# Mutating an antibody Fv against a Prunus DUF7086 domain-containing protein

The target was a DUF7086 domain-containing protein from Prunus, possibly a single domain of it (its residues carry no prefix): MLKQRKPEYIEAPFPWAAPKRATVHSLEYLHSNRIGTISGLVQCQKCDESYEISYDLRQKFTEIASYISEHKSSMHDRAPTVWMNPALPDCKHCDQRNCMKPVISKKRSINWLFLFLGQMLGCCQTSELKYFCKHTKNHRTGAKDRVLHLTYLGIYKQLAPHWTP

The starting Fv, with heavy (H:) and light (L:) chains each numbered sequentially, was: VH: QVQLVQSGAEVKKPGSSVKVSCKASGGSETFILSALSWVRQAPGQGLEWMGGIALWLELLNYAQKFQGRVTITADESTSTAYMELSSLRSEDTAVYYCARRSLYDNKIVWGQGTTVTVSS VL: DIQMTQSPSSVSTSVGDRVTITCRASQDISDGRAWYQQKPGKAPKLLIYDETTLASGVPSRFSGSGSGTDFTLTISTLQPEDFATYYCQQYKGVVMTFGGGTKVDIK

In silico complex, binder last:
């Protein structure tokens, strides 16, 4: 029975992921290792075309940090509507808008930083967000909006551990 | 270990401006991950925060007392921050310090200080 | 806005004495708190950051404590080199807030 004790280290699924479950490298590590572009797979919900899109780490983190700084006190520990119902990219292959859904893999291989930067963590199932909370020692109980809020702030803290929003 | 080296002492007339530089060197951290603050100390007085800039986050704040007179900038290519104070008065006579914090630790490093004397 | 109330403003004391300096923040919204020592003509020297962490090279006779809005610097056995002015600080983002200072003088 393999679920009794999980290995401490895992093979990092992405260059920006630490070799530990639900863990991304800090901004210092990412910058020092010249990781400034974060990519992930998306798939059109209409035409099924899949391709990689990329985010500029600095630009996207700055957008989220500003949002959290401005709105955190009004969130009351629950994700706002824009996080719960993410805006999705348009398909470059067909005429559909708001249709490129992130490809979300098995829990230990979720591209957390990509989803965070794209503000697409709301595309995760509640069980996937609770997996994040479990392995980052956050509360795992509650509705999706609470665990989504914890996941956003948890990834923020991993990126900038001494800089509270 | 990061070191901060500031520009030399200045003597200024009332109504003029002063621009103080703060060059960062050493350490493994990059300058862009810095939060750099400017703090002054008038003779016999305490420490007074004037403003600061977090380069990577593009955050810039000024203390309300100095709003409109202080301008804080940075040049990433030279790892140098600047503070410019305009419309100088005699009560602006002080030592001006830069202080650095980063996104990943709270160990604050100070420059050696720059004496600015405002007199006619 | 956040205010830092530091007390006492001065203390006259002797080598070997215990010195306690307190600081109160008007709000508990900080990224952390620090203590500095400053001697005339010198930049402030970091003693303690994140409430209790000794900066590199700072003797163990210095200690920090406190939580919430109340913080204390203690010098357990004052040495001749410890006569200086001490400042508390709270930092949040780029903002630094300082206490008014405590001058520790020889009696």
């Amino acid at each position: 029975m393999l679920k009794q004790r999980k290995p401490e280290y895992i093979e990092a699924p992405f260059p920006w992921a630490a070799p530990k479950r639900a863990t991304v490298h800090s901004l210092e590590y990412l910058h020092s290792n010249r990781i400034g572009t974060i990519s992930g797979l998306v798939q059109c919900q209409k035409c099924d075309e899949s391709y990689e899109i990329s985010y500029d780490l600095r630009q996207k983190f700055t957008e989220i940090a500003s949002y959290i700084s401005e709105h955190k006190s009004s969130m009351h520990d629950r994700a706002p509507t824009v996080w719960m119902n993410p805006a999705l990219p348009d398909c470059k292959h067909c005429d559909q808008r708001n249709c490129m859904k992130p490809v979300i893999s098995k829990k230990r291989s979720i591209n957390w930083l990509f989803l965070f930067l794209g503000q697409m963590l709301g595309c995760c199932q509640t069980s996937e967000l609770k997996y994040f909370c479990k392995h980052t020692k956050n509360h795992r109980t509650g509705a999706k909006d609470r665990v989504l809020h914890l996941t956003y702030l948890g990834i923020y803290k991993q990126l900038a551990p001494h800089w509270t929003p | 270990q990061v070191q901060l080296v500031q520009s030399g002492a200045e003597v200024k007339k009332p109504g003029s401006s002063v621009k103080v530089s703060c060059k960062a060197s050493g350490g493994s951290e990059t300058f862009i991950l810095s939060a750099l603050s400017w703090v002054r100390q008038a003779p016999g007085q305490g420490l007074e925060w004037m403003g600061g800039i977090a380069l990577w986050l593009e955050l810039l704040n000024y203390a309300q007392k100095f709003q409109g007179r202080v301008t804080i900038t940075a040049d990433e290519s030279t790892s140098t921050a600047y503070m410019e104070l305009s419309s100088l008065r005699s009560e602006d006579t002080a030592v001006y310090y830069c202080a650095r914090r980063s996104l990943y630790d709270n160990k604050i490093v100070w420059g050696q200080g720059t004496t600015v004397t405002v007199s006619s | 806005d956040i205010q830092m109330t530091q007390s006492p403003s001065s203390v006259s004391t002797s080598v070997g004495d215990r010195v306690t300096i307190t600081c109160r923040a008007s709000q508990d919204i900080s990224d952390g708190r620090a203590w500095y020592q400053q001697k005339p003509g010198k930049a402030p020297k970091l003693l303690i950051y994140d409430e209790t962490t000794l900066a590199s090279g700072v003797p163990s006779r210095f200690s920090g404590s406190g939580s919430g809005t109340d913080f204390t610097l203690t010098i357990s056995t004052l040495q001749p080199e410890d006569f200086a002015t001490y400042y508390c600080q709270q930092y949040k983002g780029v903002v630094m807030t300082f206490g008014g200072g405590t001058k520790v003088d020889i009696k």

All structures and binding effects described here were predicted by computation, and none was measured.

## H:Y104F

H:Y104F, in CDR-H3, was predicted to be severely damaging. The tyrosine had rested against E28 and hydrogen-bonded to H162 through its backbone. The mutant could not be placed reliably on the target, and the old contacts did not explain why a missing hydroxyl mattered so much.

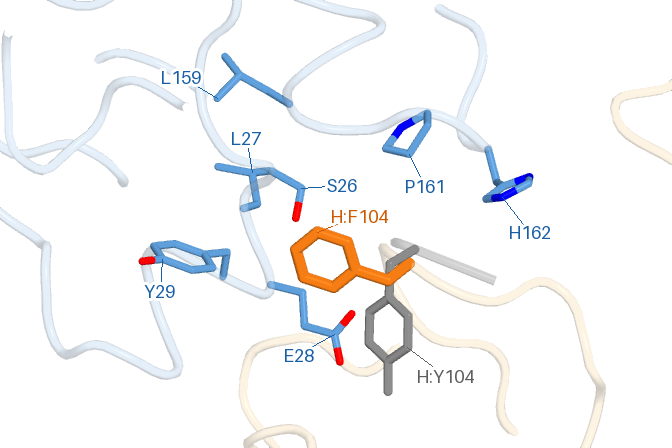
H:Y104F overlaid on the baseline pose near S26, L27, E28, Y29, L159, P161 and H162, with the old side chain gray, the new one orange and target residues blue. Only one of the repeated predictions is pictured each time, with dashes for its possible hydrogen bonds; the description keeps to bonds found in a majority of the models.

## H:R101I + H:L103V + L:K92N

Predicted binding was much weaker with H:R101I + H:L103V + L:K92N. In CDR-H3, H:R101 and H:L103 had both contacted W163, with the arginine also hydrogen-bonding to the H162 backbone. In CDR-L3, L:K92 had bonded to the P165 backbone. No dependable complex emerged; perhaps the shorter side chains could not hold this C-terminal loop.

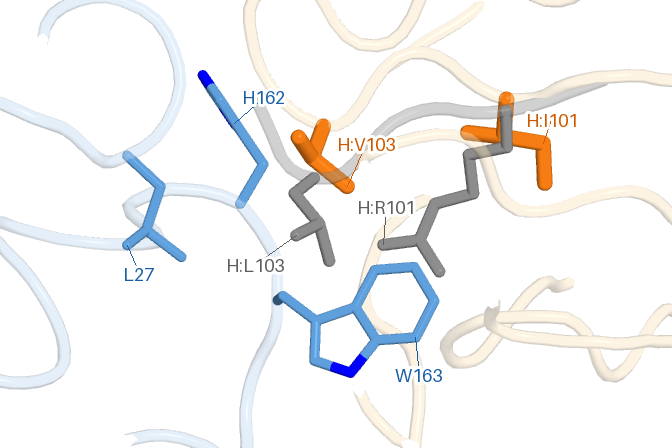
H:R101I and H:L103V overlaid on the baseline pose, with L27, H162 and W163.

## H:N106R

H:N106R was predicted to be tolerated. The arginine kept this CDR-H3 position's contact with H162 and added a hydrogen bond to it. The cost of ordering a long, flexible side chain may have offset that bond, and the baseline stayed unchanged.

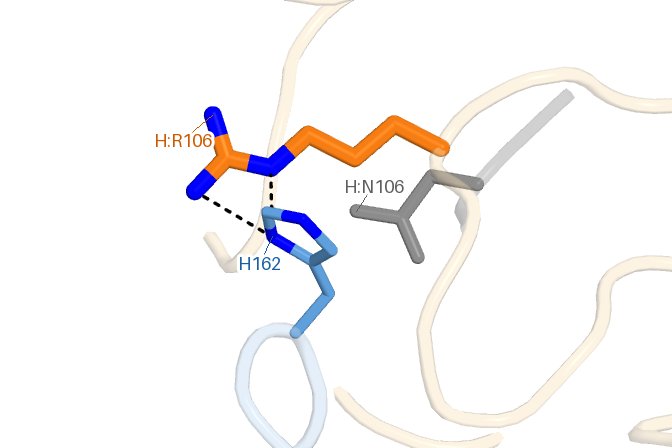
H:N106R beside H162.

## H:L103V + L:D31N

The H:L103V + L:D31N mutant was predicted to bind worse. Valine kept the W163 contact, reached A160 and made a backbone hydrogen bond with H162. In CDR-L1, however, asparagine retained only the aspartate's bond to the T164 backbone, losing the one to its side chain. H:W56 also lost its backbone bond to T62. These losses may have outweighed new bonds from H:T30 and H:Y104 to E28.

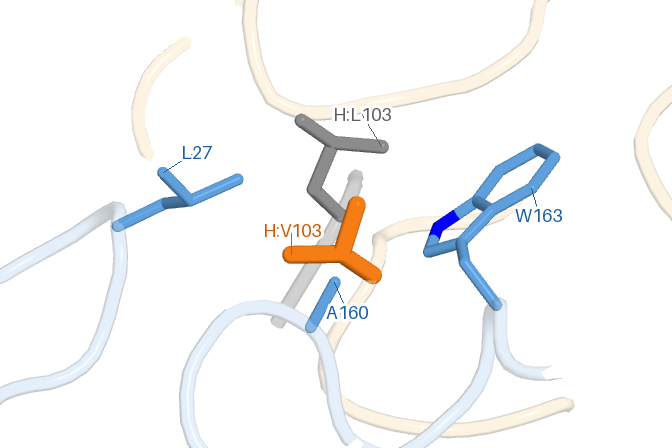
H:L103V with L27, A160 and W163.

## H:L33F + H:L57R + L:D31N

H:L33F + H:L57R + L:D31N was predicted to be highly damaging. H:L33 in CDR-H1 had lain against E28 and H31, H:L57 in CDR-H2 against F61 and W163, and L:D31 had bonded to T164. Placing a charge in a hydrophobic patch was a plausible problem, but without a trustworthy pose no single mutation could be blamed.

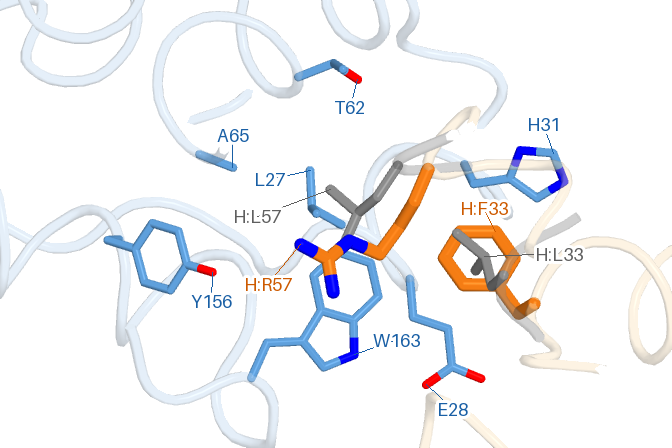
H:L33F and H:L57R with L27, E28, H31, T62, A65, Y156 and W163.

## H:W56Y

With H:W56Y in CDR-H2, predicted binding was stronger, and this mutant became the baseline. Tryptophan had contacted the target's L27, L57, R58 and F61, with backbone bonds to R58 and T62. Tyrosine gave up target L57 and the T62 bond, kept the rest, and both touched and hydrogen-bonded to H31. A smaller ring with a polar tip apparently suited this partly polar helical surface. Elsewhere, H:L57 reached T62 and H:N106 bonded to H162, while H:R101 left W163.

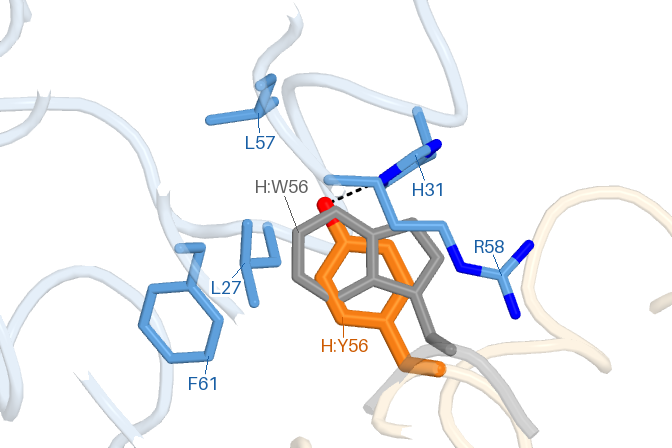
H:W56Y among the target's L27, H31, L57, R58 and F61.

## H:L55F

H:L55F left predicted binding about the same and was not kept. Both residues hydrogen-bonded to R58 through the CDR-H2 backbone, which probably made the side chain less important. L:V94 gained a contact with W163, while H:L57 lost one with T62.

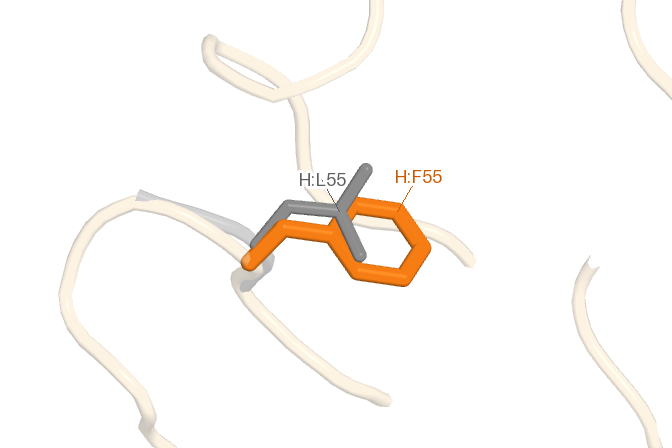
H:L55F, with no target residue near enough to be drawn.

## H:A54N + H:Y104F

H:A54N + H:Y104F was predicted to be advantageous, and both mutations joined H:W56Y in the baseline. The contacts did not explain the gain. In CDR-H2, asparagine only grazed W163, where alanine had sat against it. Phenylalanine kept E28 and the backbone bond to H162 but lost the tyrosine's contacts with S26 and P161, and H:T30 came away from E28. Since H:Y104F alone had fared badly in the starting Fv, its effect seemed to depend on the surrounding sequence.

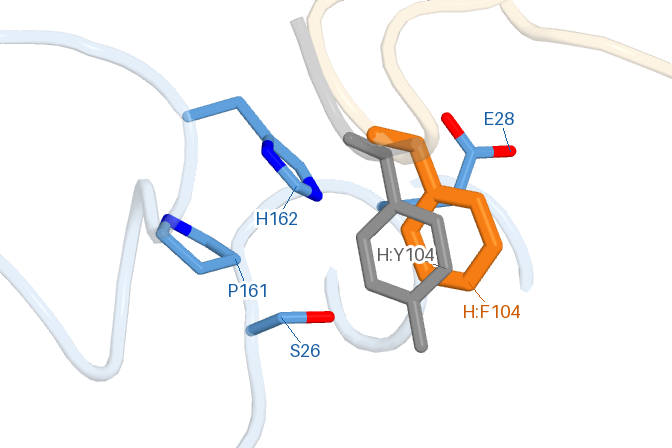
H:Y104F with S26, E28, P161 and H162.

## H:N106P

H:N106P weakened predicted binding. Asparagine had leaned on H162, whereas proline hardly reached it. Proline also restricts the backbone, so in this background it may have held CDR-H3 in a less suitable shape.

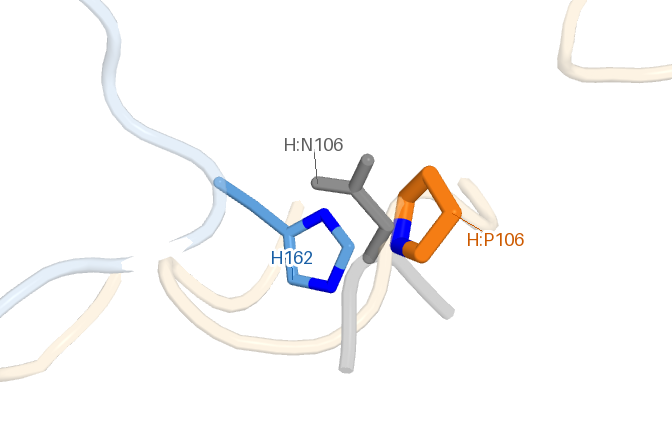
H:N106P next to H162.

## H:L103Q

H:L103Q was predicted to be damaging. In this baseline, leucine both contacted W163 and bonded to it through the backbone; glutamine kept the contact but lost the bond. A polar amide was probably a poorer partner for the indole ring.

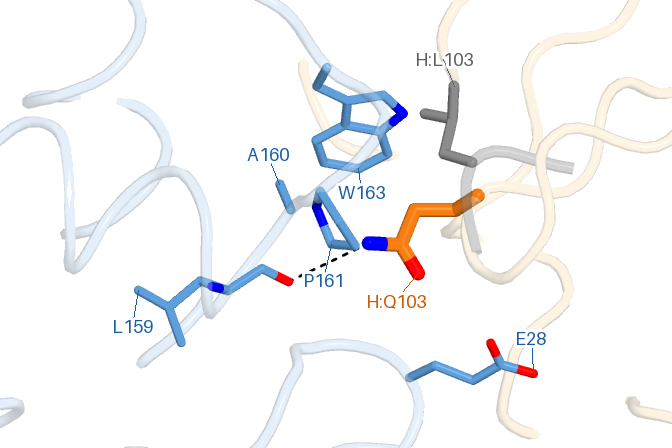
H:L103Q with E28, L159, A160, P161 and W163.

## H:L103V + L:G32Y

The H:L103V + L:G32Y mutant was predicted to bind far worse. Valine contacted A160 and W163, and its backbone bonded to H162 instead of W163. In CDR-L1, glycine had made no steady contact, and tyrosine only brushed H162 and T164. L:D31 lost a hydrogen bond to T164, although H:T30 gained bonds to E28. The bulky ring may have disturbed CDR-L1, but its effect could not be separated from the valine's.

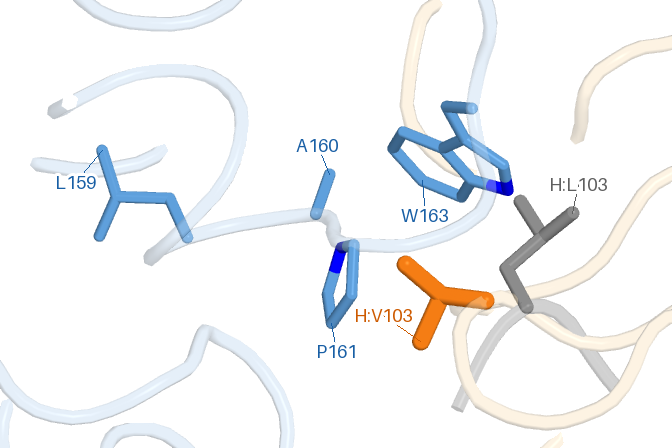
H:L103V with L159, A160, P161 and W163.

## H:L33F + H:R101L + L:M96R

Predicted binding became much weaker with H:L33F + H:R101L + L:M96R. H:F33 kept the leucine's contacts with L27, E28 and H31 but not W163. H:L101 lost the arginine's faint contact with H162, and L:R96 in CDR-L3 merely skimmed T164, where methionine had made no lasting contact. H:Y56 let go of H31 and L:D31 lost a bond to T164, though H:F104 gained L27 and P161. Moving a positive charge between the CDR3 loops may have unsettled them.

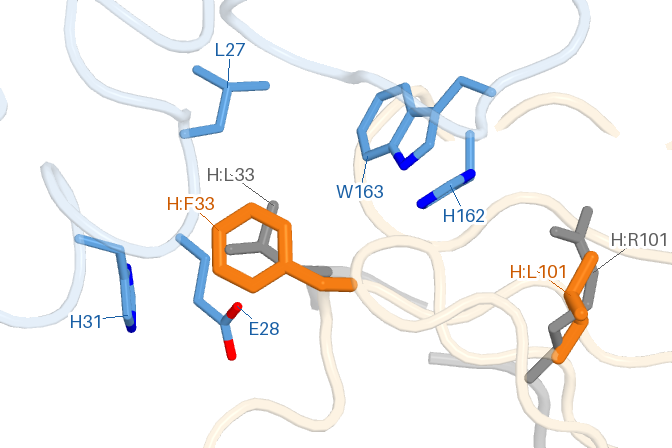
H:L33F and H:R101L with L27, E28, H31, H162 and W163.

## H:L33F + H:L59I + H:N106P

The H:L33F + H:L59I + H:N106P mutant was predicted to bind better and became the baseline. H:F33 again covered L27, E28 and H31 without W163, neither residue at H:59 in CDR-H2 steadily touched the target, and proline this time preserved the H162 contact. H:L103 gained A160 and a backbone-to-backbone bond with H162, while H:F104 lost its own H162 bond and reached L27. H:Y56 lost its hold on H31.

CDR-H3 seemed to have settled differently against the target. The gain belonged to the combination, particularly as H:N106P alone had been unfavorable.

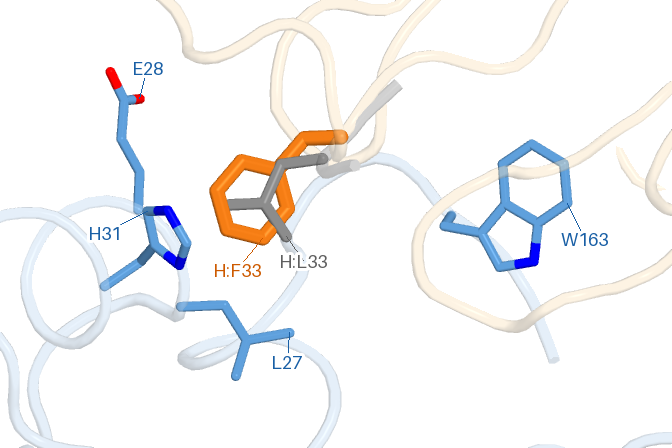
H:L33F with L27, E28, H31 and W163.

## H:L103V

On its own, H:L103V was predicted to be damaging. Valine reproduced the leucine's contacts with A160 and W163 and its backbone bond with H162. However, H:A35, H:R101 and L:V94 all lost contact with W163, while H:Y56 gained it and H:R101 bonded to the H162 backbone. The shorter, beta-branched side chain may have fitted less well around W163, consistent with the poor predictions for every mutant carrying it.

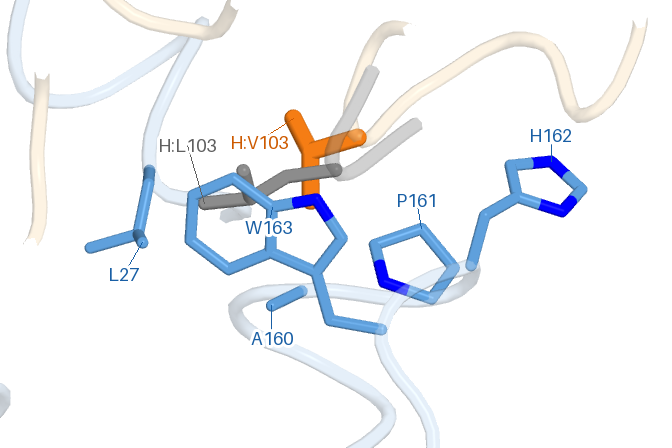
H:L103V with L27, A160, P161, H162 and W163.

## H:L57T

H:L57T made predicted binding far weaker. Leucine had spanned F61, T62, A65 and W163, whereas threonine reached only F61 and T62. H:R101 also lost W163, while H:I59 picked up S66. The small polar residue probably broke a hydrophobic bridge between the target's helix and its C-terminal loop.

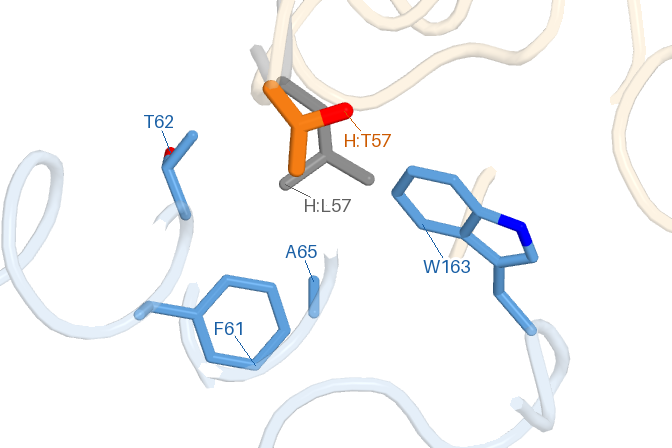
H:L57T with F61, T62, A65 and W163.

## The final design and what the predictions favored

The best design carried H:L33F + H:A54N + H:W56Y + H:L59I + H:Y104F + H:N106P. It had a confidently modelled interface and was predicted to bind far better than the starting Fv.

Its sequence was: VH: QVQLVQSGAEVKKPGSSVKVSCKASGGSETFIFSALSWVRQAPGQGLEWMGGINLYLEILNYAQKFQGRVTITADESTSTAYMELSSLRSEDTAVYYCARRSLFDPKIVWGQGTTVTVSS VL: DIQMTQSPSSVSTSVGDRVTITCRASQDISDGRAWYQQKPGKAPKLLIYDETTLASGVPSRFSGSGSGTDFTLTISTLQPEDFATYYCQQYKGVVMTFGGGTKVDIK

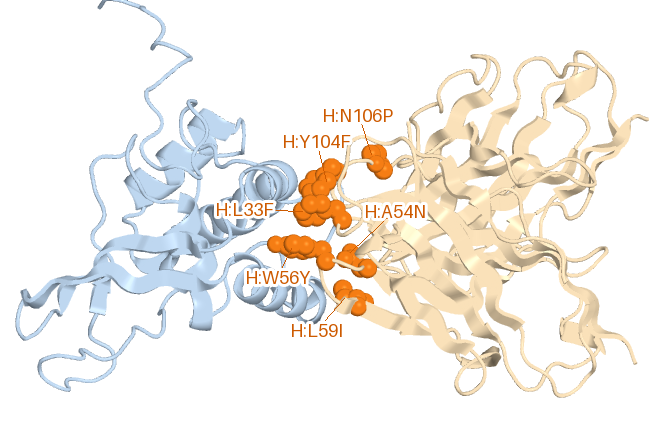
The whole final complex, with the target pale blue, the binder pale orange and side chains that differ from the start as orange spheres.

The predictions favored a binder that surrounded W163 while also covering the neighboring helices. Leucine was preferred at H:57, bridging F61 and W163, and at H:103, against A160 and W163. H:A35, H:N54, H:R101 and L:V94 completed that enclosure. Aromatic residues at H:33, H:56 and H:104 covered the surface around L27, although only tyrosine at H:56 showed a benefit in isolation. Polar anchoring came from the backbones of H:L55 and H:Y56 to R58, a salt bridge from H:E58 to R58, and the backbone bond between H:L103 and H162.

The clearest things to avoid were shorter or polar replacements for the leucines at H:57 and H:103. Mutants that replaced H:R101 or altered the light chain near T164 and P165 also had weaker predicted binding, though always alongside other mutations. Extra hydrogen bonds did not guarantee a gain, and H:F104 and H:P106 were favored only in combination, so neither should be assumed to transfer alone.